# Side-chain substitutions in a minibinder against an mRNA interferase

The target was an mRNA interferase from Deinococci.

Target sequence: MKQPASESATLERGQIVLVDFGERGQAEVSFKRPAVVVTNNFANYYAPLVTVIPITSQGLDNIYPMQLLLPYTQTGLPKDSKAQVELIGHIRKDRIVRPVGRLSAELLGELDRRIREHLAL

Starting binder sequence: MSLRSRAERLYDYFEGLGEELTPEEIARRIREVDEELAESFLRFVERNADQAPPTENAVDFLQISLA

Predicted complex (target, then binder):
């Protein structure tokens, strides 16, 4: 059980956070997943919602154009993974458990390109 | 039993333990499931020692690894 005090005060774009997406079914298996924060830092500080891109360690042999390979050495996560831009979405800040990593500046730049392409910006 | 199922059981064990273990003791238990996973855990706990005790870091580590 937690220490949720002031955790939102350090939320920054490019940070990887562990997110509680809630319960799944009758088995209380883990529903927490890593995701990278992509909302600007003004919104990260003031808004109750943030936009994230989920991260998975699955399917690394099949990385689609809108997805980005994340080497563990550039994230601080346990394993190589990928960001799934096609799953971009919002969450409430109170769903954030804690920070668990951060994208390197290089990876965040790469992610920004994927986001712009996927959203036709 | 699959790697995922064994990791889930290990998650339940650490979450319900009620006492603190050293990172090395935790790594030995993880190694029974998978050697690479144990090495990954030691790197993770080193990076996150300031944020949570080793057993709590183990719980989160396993959740991230299963994602």
């Amino acid at each position: 059980m937690k220490q949720p005090a002031s955790e939102s005060a350090t939320l920054e774009r490019g940070q990887i956070v562990l997110v509680d997406f809630g319960e799944r079914g009758q088995a209380e298996v883990s529903f927490k997943r890593p995701a990278v924060v992509v909302t600007n830092n003004f919104a990260n500080y003031y808004a109750p919602l943030v936009t994230v891109i989920p991260i998975t360690s699955q399917g690394l042999d099949n990385i689609y154009p809108m997805q980005l390979l994340l080497p563990y050495t550039q994230t601080g996560l346990p394993k190589d993974s990928k960001a799934q831009v096609e799953l971009i979405g919002h969450i409430r800040k109170d769903r954030i458990v804690r920070p668990v990593g951060r994208l390197s500046a290089e990876l965040l730049g790469e992610l920004d390109r994927r986001i712009r392409e996927h959203l036709a910006l | 039993m699959s790697l995922r199922s064994r990791a889930e059981r290990l998650y339940d064990y650490f979450e319900g333990l009620g006492e603190e273990l050293t990172p090395e003791e935790i790594a030995r238990r993880i190694r029974e499931v998978d050697e690479e996973l144990a090495e990954s855990f030691l790197r993770f706990v080193e990076r996150n020692a300031d944020q949570a005790p080793p057993t709590e870091n183990a719980v989160d580590f396993l959740q991230i690894s299963l994602a």

All structures and outcomes described here were predicted by computation, and none was measured in an experiment.

## Round 1: Ala67 to Asp

The Ala67 to Asp form of the binder was predicted to grip the target far less tightly. Ala67, the binder's last residue, had lightly brushed the target's Arg33, Pro34 and Ile55 through Gln58. With Asp, no reliable complex could be modelled. A larger, charged side chain may have been hard to accommodate there, even with an arginine nearby. The starting design remained the template, the best design so far and the basis for the next substitution.

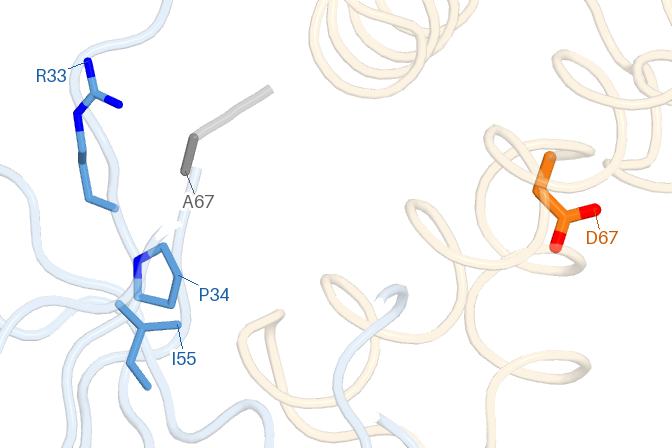
Ala67 to Asp, overlaid on the template's pose near the target's Arg33, Pro34 and Ile55, with the old side chain gray, the new one orange and target residues blue. In every panel, a dashed line is a polar contact in that particular model; the discussion ignores those that don't recur across predictions.

## Round 2: Glu56 to Gln

For this binder, Glu56 to Gln was predicted to help binding greatly. Neither residue at this position in helix 4 made a steady contact with the target. Elsewhere, the backbone of the binder's Ser65 gained a hydrogen bond to the target's Lys79, while the binder's Ile64 lost contact with the target's Leu18. Removing the negative charge may have acted indirectly, but these shifts did not account for so large a gain. The variant became the template.

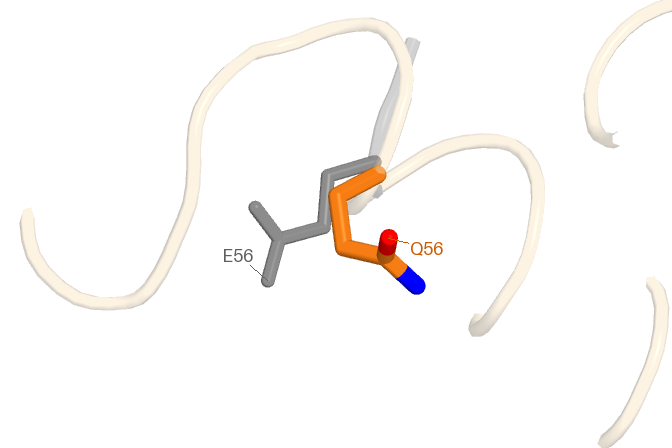
Glu56 to Gln, with no target residue close enough to be drawn.

## Round 3: Arg43 to Lys and Leu66 to Ala

The predicted affinity of the variant carrying Arg43 to Lys and Leu66 to Ala decreased sharply. Arg43, in helix 3, had rested against the target's Tyr72, and Leu66, in helix 4, had grazed the target's Gln58. The variant had no dependable bound arrangement. Lys kept the positive charge and Ala removed hydrophobic bulk, but their effects could not be separated. Neither was kept.

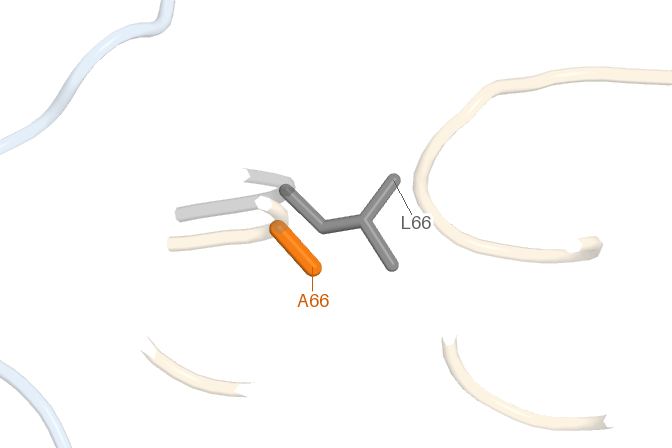
Leu66 to Ala, with no target residue near enough to show.

## Round 4: Arg47 to Leu and Phe61 to Pro

With Arg47 to Leu and Phe61 to Pro, the binder was predicted to bind much more weakly than the template. Arg47 had lain against the target's Gly76, and Phe61 against Pro78 in the same target loop. The variant could not be placed with confidence. Proline lacks the amide hydrogen that a helix needs and may have distorted helix 4, although the loss of the long Arg47 side chain could also have mattered. The template was retained.

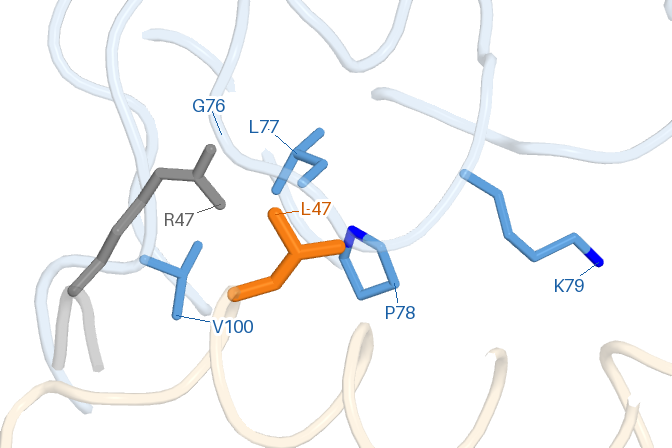
Arg47 to Leu, overlaid on the template's pose beside the target's Gly76 through Lys79 and Val100.

## Round 5: Gln51 to Thr and Phe61 to Leu

For the variant combining Gln51 to Thr and Phe61 to Leu, predicted affinity fell steeply. Gln51, in helix 3, had touched the target's Pro99, while Phe61 covered the target's Pro78. No convincing complex emerged. Thr has a shorter reach than Gln, and Leu, though hydrophobic, lacks the flat aromatic face that fits well against a proline ring. Either could have been responsible, and both were dropped.

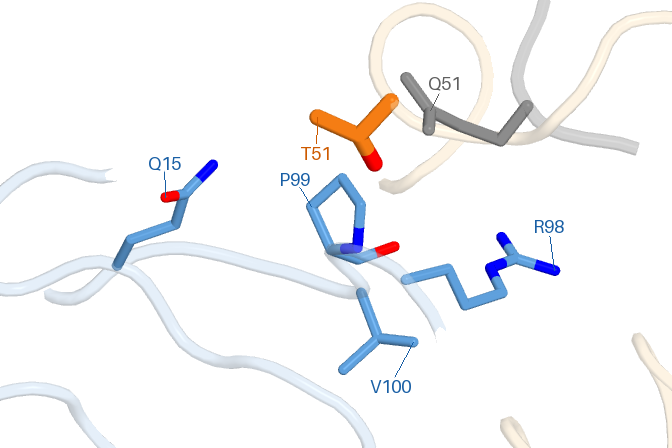
Gln51 to Thr, overlaid on the template's pose near the target's Gln15, Arg98, Pro99 and Val100.

## Round 6: Phe61 to Glu

Introducing Phe61 to Glu lowered the binder's predicted affinity greatly. The ring that had met the target's Pro78 gave way to a carboxylate, and the model no longer settled on a trustworthy complex. This substitution isolated position 61. Together with the Pro and Leu variants, it suggested that aromatic packing on Pro78 was important. The template kept Phe61.

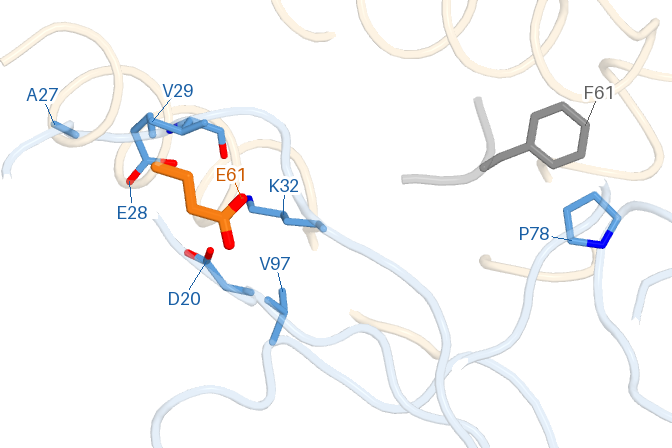
Phe61 to Glu, overlaid on the template's pose among target residues including Val29, Lys32 and Pro78.

## Round 7: Arg43 to Gln

The Arg43 to Gln form was predicted to hold the target less tightly. Arg43 had leaned on the target's Tyr72, whereas Gln made no lasting contact. The binder's Arg47 gained a hydrogen bond to the backbone of the target's Gly76, apparently without making up the difference. A long, positively charged side chain may have suited this position near an aromatic ring better than a shorter, neutral one. The template was unchanged.

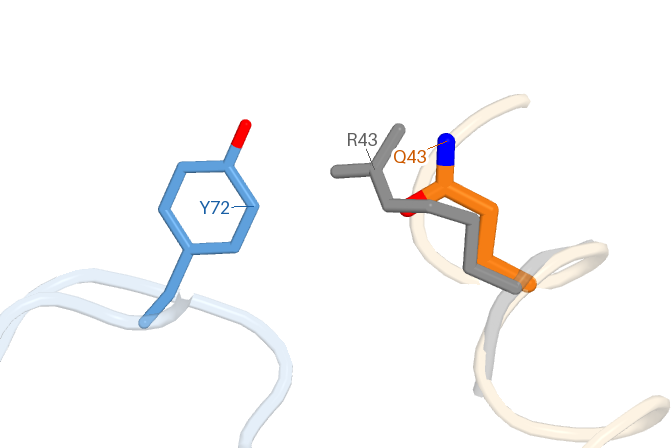
Arg43 to Gln, shown with the target's Tyr72.

## Round 8: Ala67 to Trp

Ala67 to Trp was predicted to hinder binding severely. The backbone of Ala67 had formed a hydrogen bond with the target's Thr56. Trp kept this and added backbone bonding to the target's Ser57. The binder's Arg47, Gln51 and Leu66 also gained contacts, with the target's Gly76, Arg98 and Gln58 respectively.

These added contacts did not explain the loss. Since Asp had also fared badly, the chain end may have needed a small side chain. Ala67 stayed.

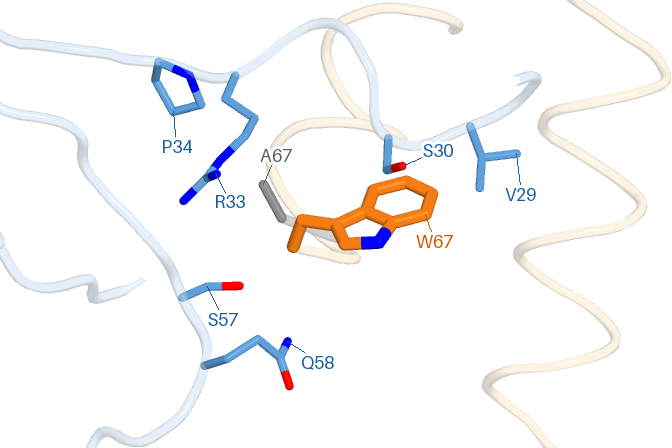
Ala67 to Trp, among target residues including Arg33, Pro34, Ser57 and Gln58.

## Round 9: Pro23 to Val and Ser65 to Trp

The computed affinity of the variant with Pro23 to Val and Ser65 to Trp decreased greatly. Pro23, in helix 2, had no steady target contact, while the backbone of Ser65 had been hydrogen-bonded to the target's Ser57 and Lys79. No reliable binding mode was found. A bulky indole might have crowded this close approach, or replacing the proline might have disturbed the binder's fold. Neither substitution was carried forward.

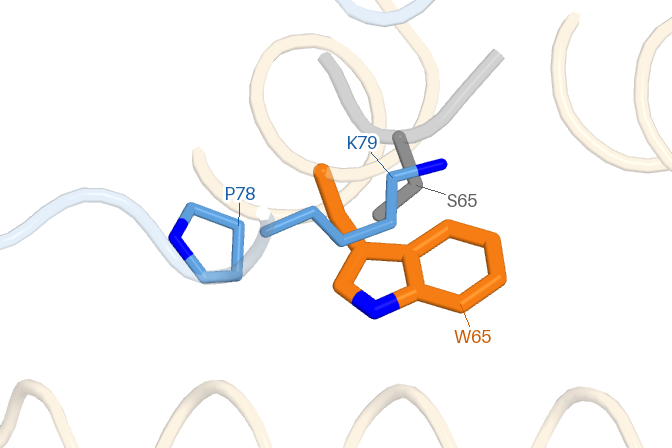
Ser65 to Trp, shown with the target's Pro78 and Lys79.

## Round 10: Phe44 to His

The Phe44 to His variant was expected to bind far more weakly than the template. Phe44 had extended from helix 3 onto the target's Pro78 and Val100, but with His the placement of the binder became uncertain. Histidine is aromatic, yet smaller and more polar, and was probably a poor partner for this nonpolar patch. Phe44 was retained.

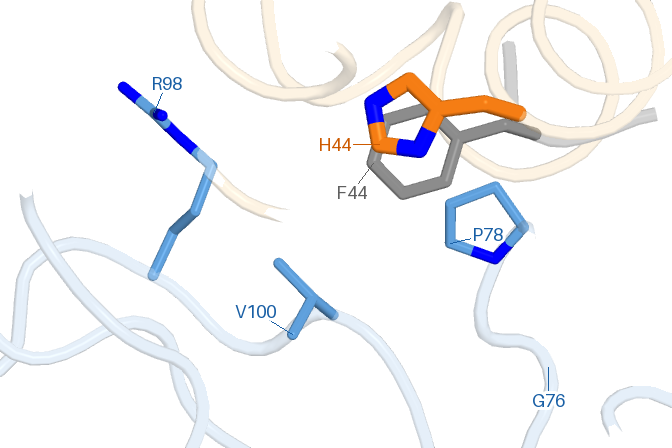
Phe44 to His, near the target's Gly76, Pro78, Arg98 and Val100.

## Round 11: Tyr11 to Arg and Ala52 to Val

For the variant carrying Tyr11 to Arg and Ala52 to Val, predicted affinity rose. In helix 1, Tyr11 had made no steady contact, whereas Arg reached the target's Val29, as the binder's Glu15 now did too. In the loop after helix 3, Ala52 had only skimmed the target's Arg98, and the larger Val packed against it.

The binder's Gln51 gained hydrogen bonds to the target's Arg98 and the backbone of Pro99, while the binder's Asn48 lost its bond to Arg98. Broader packing plausibly helped, though neither substitution could be credited alone. Both entered the template.

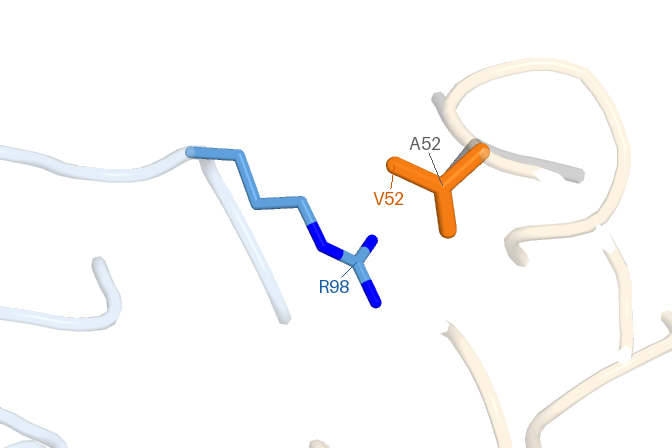
Ala52 to Val, beside the target's Arg98.

## Round 12: Arg29 to Glu

Introducing Arg29 to Glu into the binder raised its predicted affinity. This helix 2 position had no steady target contact before or after, so the contacts offered no explanation. Reversing the charge might have altered the binder's internal or long-range electrostatics. The variant became the template.

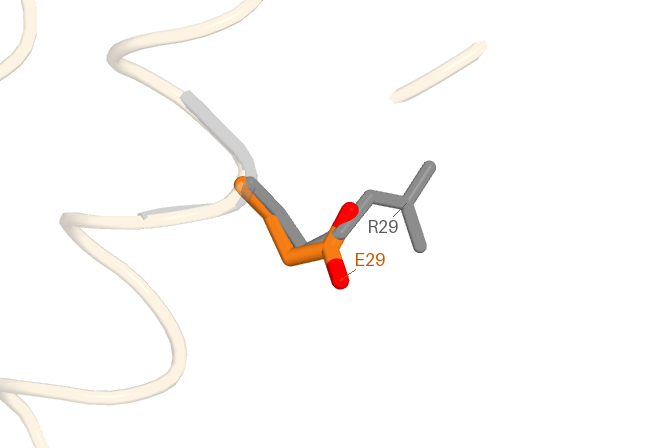
The binder's Arg29 to Glu substitution, with no target residue within drawing range.

## Round 13: Glu15 to Asp

The Glu15 to Asp form was predicted to grip the target about as tightly as the template. Glu15 had rested on the target's Val29, which the shorter Asp only just reached. With the charge preserved, that packing appeared to contribute little. The template kept Glu15.

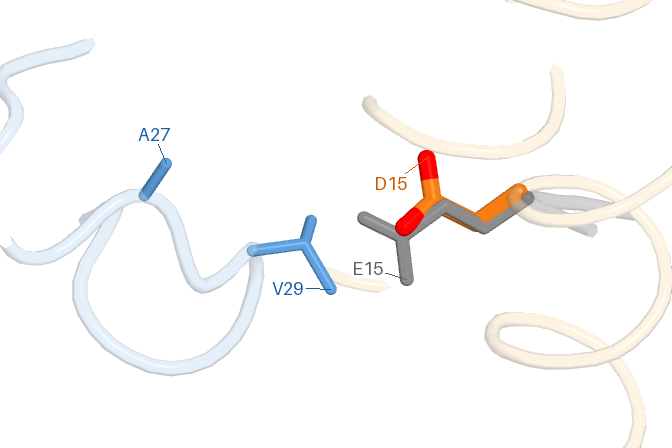
Glu15 to Asp, near the target's Ala27 and Val29.

## Round 14: Gln63 to Tyr

Gln63 to Tyr was predicted to hinder binding markedly. From helix 4, Gln63 had packed against the target's Val29, Ser30 and Lys32 and formed hydrogen bonds to the backbone of the latter two. Tyr still touched Ser30 and Lys32 but lost those bonds and the Val29 contact. The binder's Arg11 and Glu15 also left Val29.

New contacts from the binder's Ser65 and Ala67, to the target's Lys79 and Pro34 respectively, did not appear to compensate. A side-chain amide can both donate and accept hydrogen bonds, and probably matched the exposed backbone in a way the rigid ring could not. Gln63 was kept.

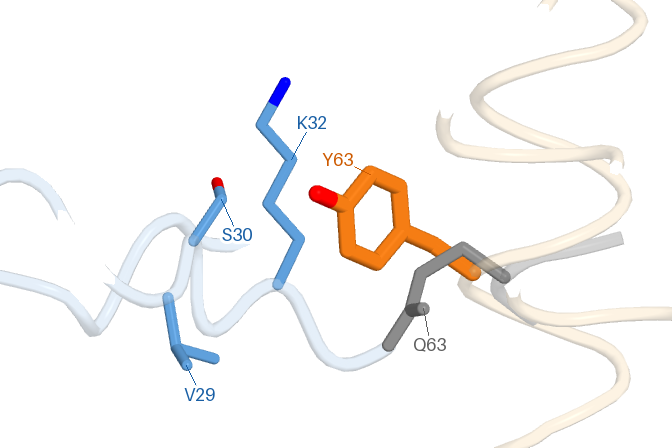
Gln63 to Tyr, against the target's Val29, Ser30 and Lys32.

## Round 15: Arg43 to Leu and Ile64 to Gly

The modelled affinity of the variant with Arg43 to Leu and Ile64 to Gly decreased drastically. Arg43 had only grazed the target's Tyr72 in this template, whereas Ile64 had nestled among the target's Leu18, Pro34, Pro78 and Val100. No credible complex was obtained. Glycine would be expected to leave that hydrophobic space empty and loosen helix 4, making it the likelier cause, although it was not tested alone. The template stood.

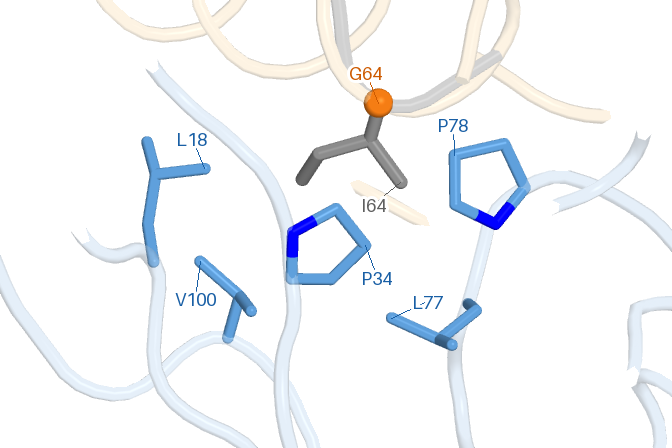
Ile64 to Gly, overlaid on the template's pose among the target's Leu18, Pro34, Leu77, Pro78 and Val100.

## Round 16: Arg43 to Lys and Leu66 to Ile

With Arg43 to Lys and Leu66 to Ile, the binder was predicted to bind about as strongly as the template. Lys lost the faint contact with the target's Tyr72, while Ile preserved the backbone hydrogen bond to the target's Gln58. The binder's Leu37 and Ser65 gained packing on the target's Lys79, and its Gln51 on the target's Pro99.

Tolerance of Lys here hinted that Ala66 had been the difficulty in round 3, although the template had since changed. Neither substitution was adopted.

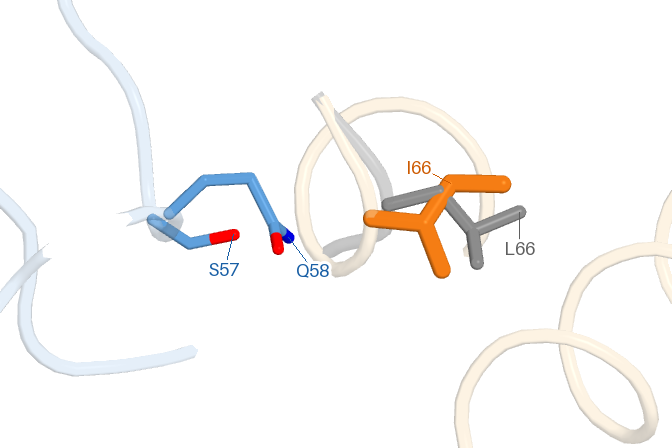
Leu66 to Ile, beside the target's Ser57 and Gln58.

## Round 17: Phe44 to Glu

For the Phe44 to Glu variant, predicted affinity fell far below that of the template. The phenyl ring had covered the target's Pro78 and Val100, and without it no well-defined complex was modelled. As with His, a polar side chain seemed ill suited to this hydrophobic surface. The substitution was not kept.

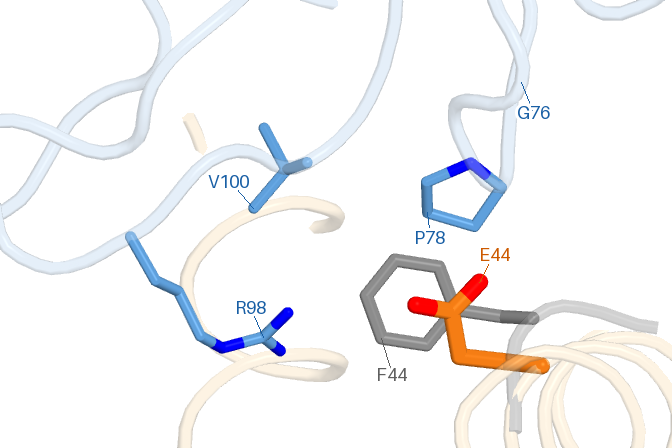
Phe44 to Glu, near the target's Gly76, Pro78, Arg98 and Val100.

## The final design and the target's preferences

The best design was the template from round 12, carrying Tyr11 to Arg, Arg29 to Glu, Ala52 to Val and Glu56 to Gln. It was predicted to bind far better than the starting design, with a confidently modelled interface.

Final binder sequence: MSLRSRAERLRDYFEGLGEELTPEEIAREIREVDEELAESFLRFVERNADQVPPTQNAVDFLQISLA

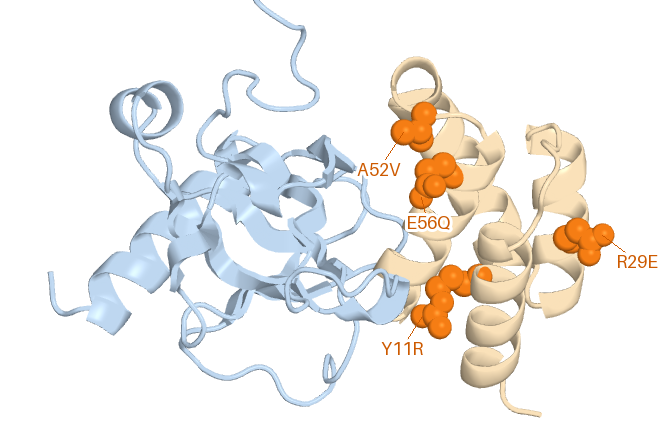
The final complex, with the target pale blue, the binder pale orange and the side chains that differ from the start shown as orange spheres.

The predictions favored a hydrophobic center, with the binder's Phe44 and Phe61 on the target's Pro78, and its Ile64 between the target's Leu18, Pro34, Pro78 and Val100. Around this center they favored polar side chains able to satisfy the target's hydrogen-bonding groups. The binder's Gln63 bonded to the backbone of the target's Ser30 and Lys32. The binder's Gln51 and Asn57 bonded to the target's Arg98, which also formed a salt bridge with the binder's Asp60. Binder residues 65 to 67 used their backbone to engage the target's Thr56 through Gln58.

At the binder's periphery, the predictions favored a small residue at 67, a long, positively charged one at 43, and Arg11 together with Val52. They also favored Gln56 and Glu29, although neither made steady contact with the target. They disfavored polar replacements for Phe44 or Phe61, an aromatic ring in place of Gln63, and a bulky or acidic side chain at the C-terminus.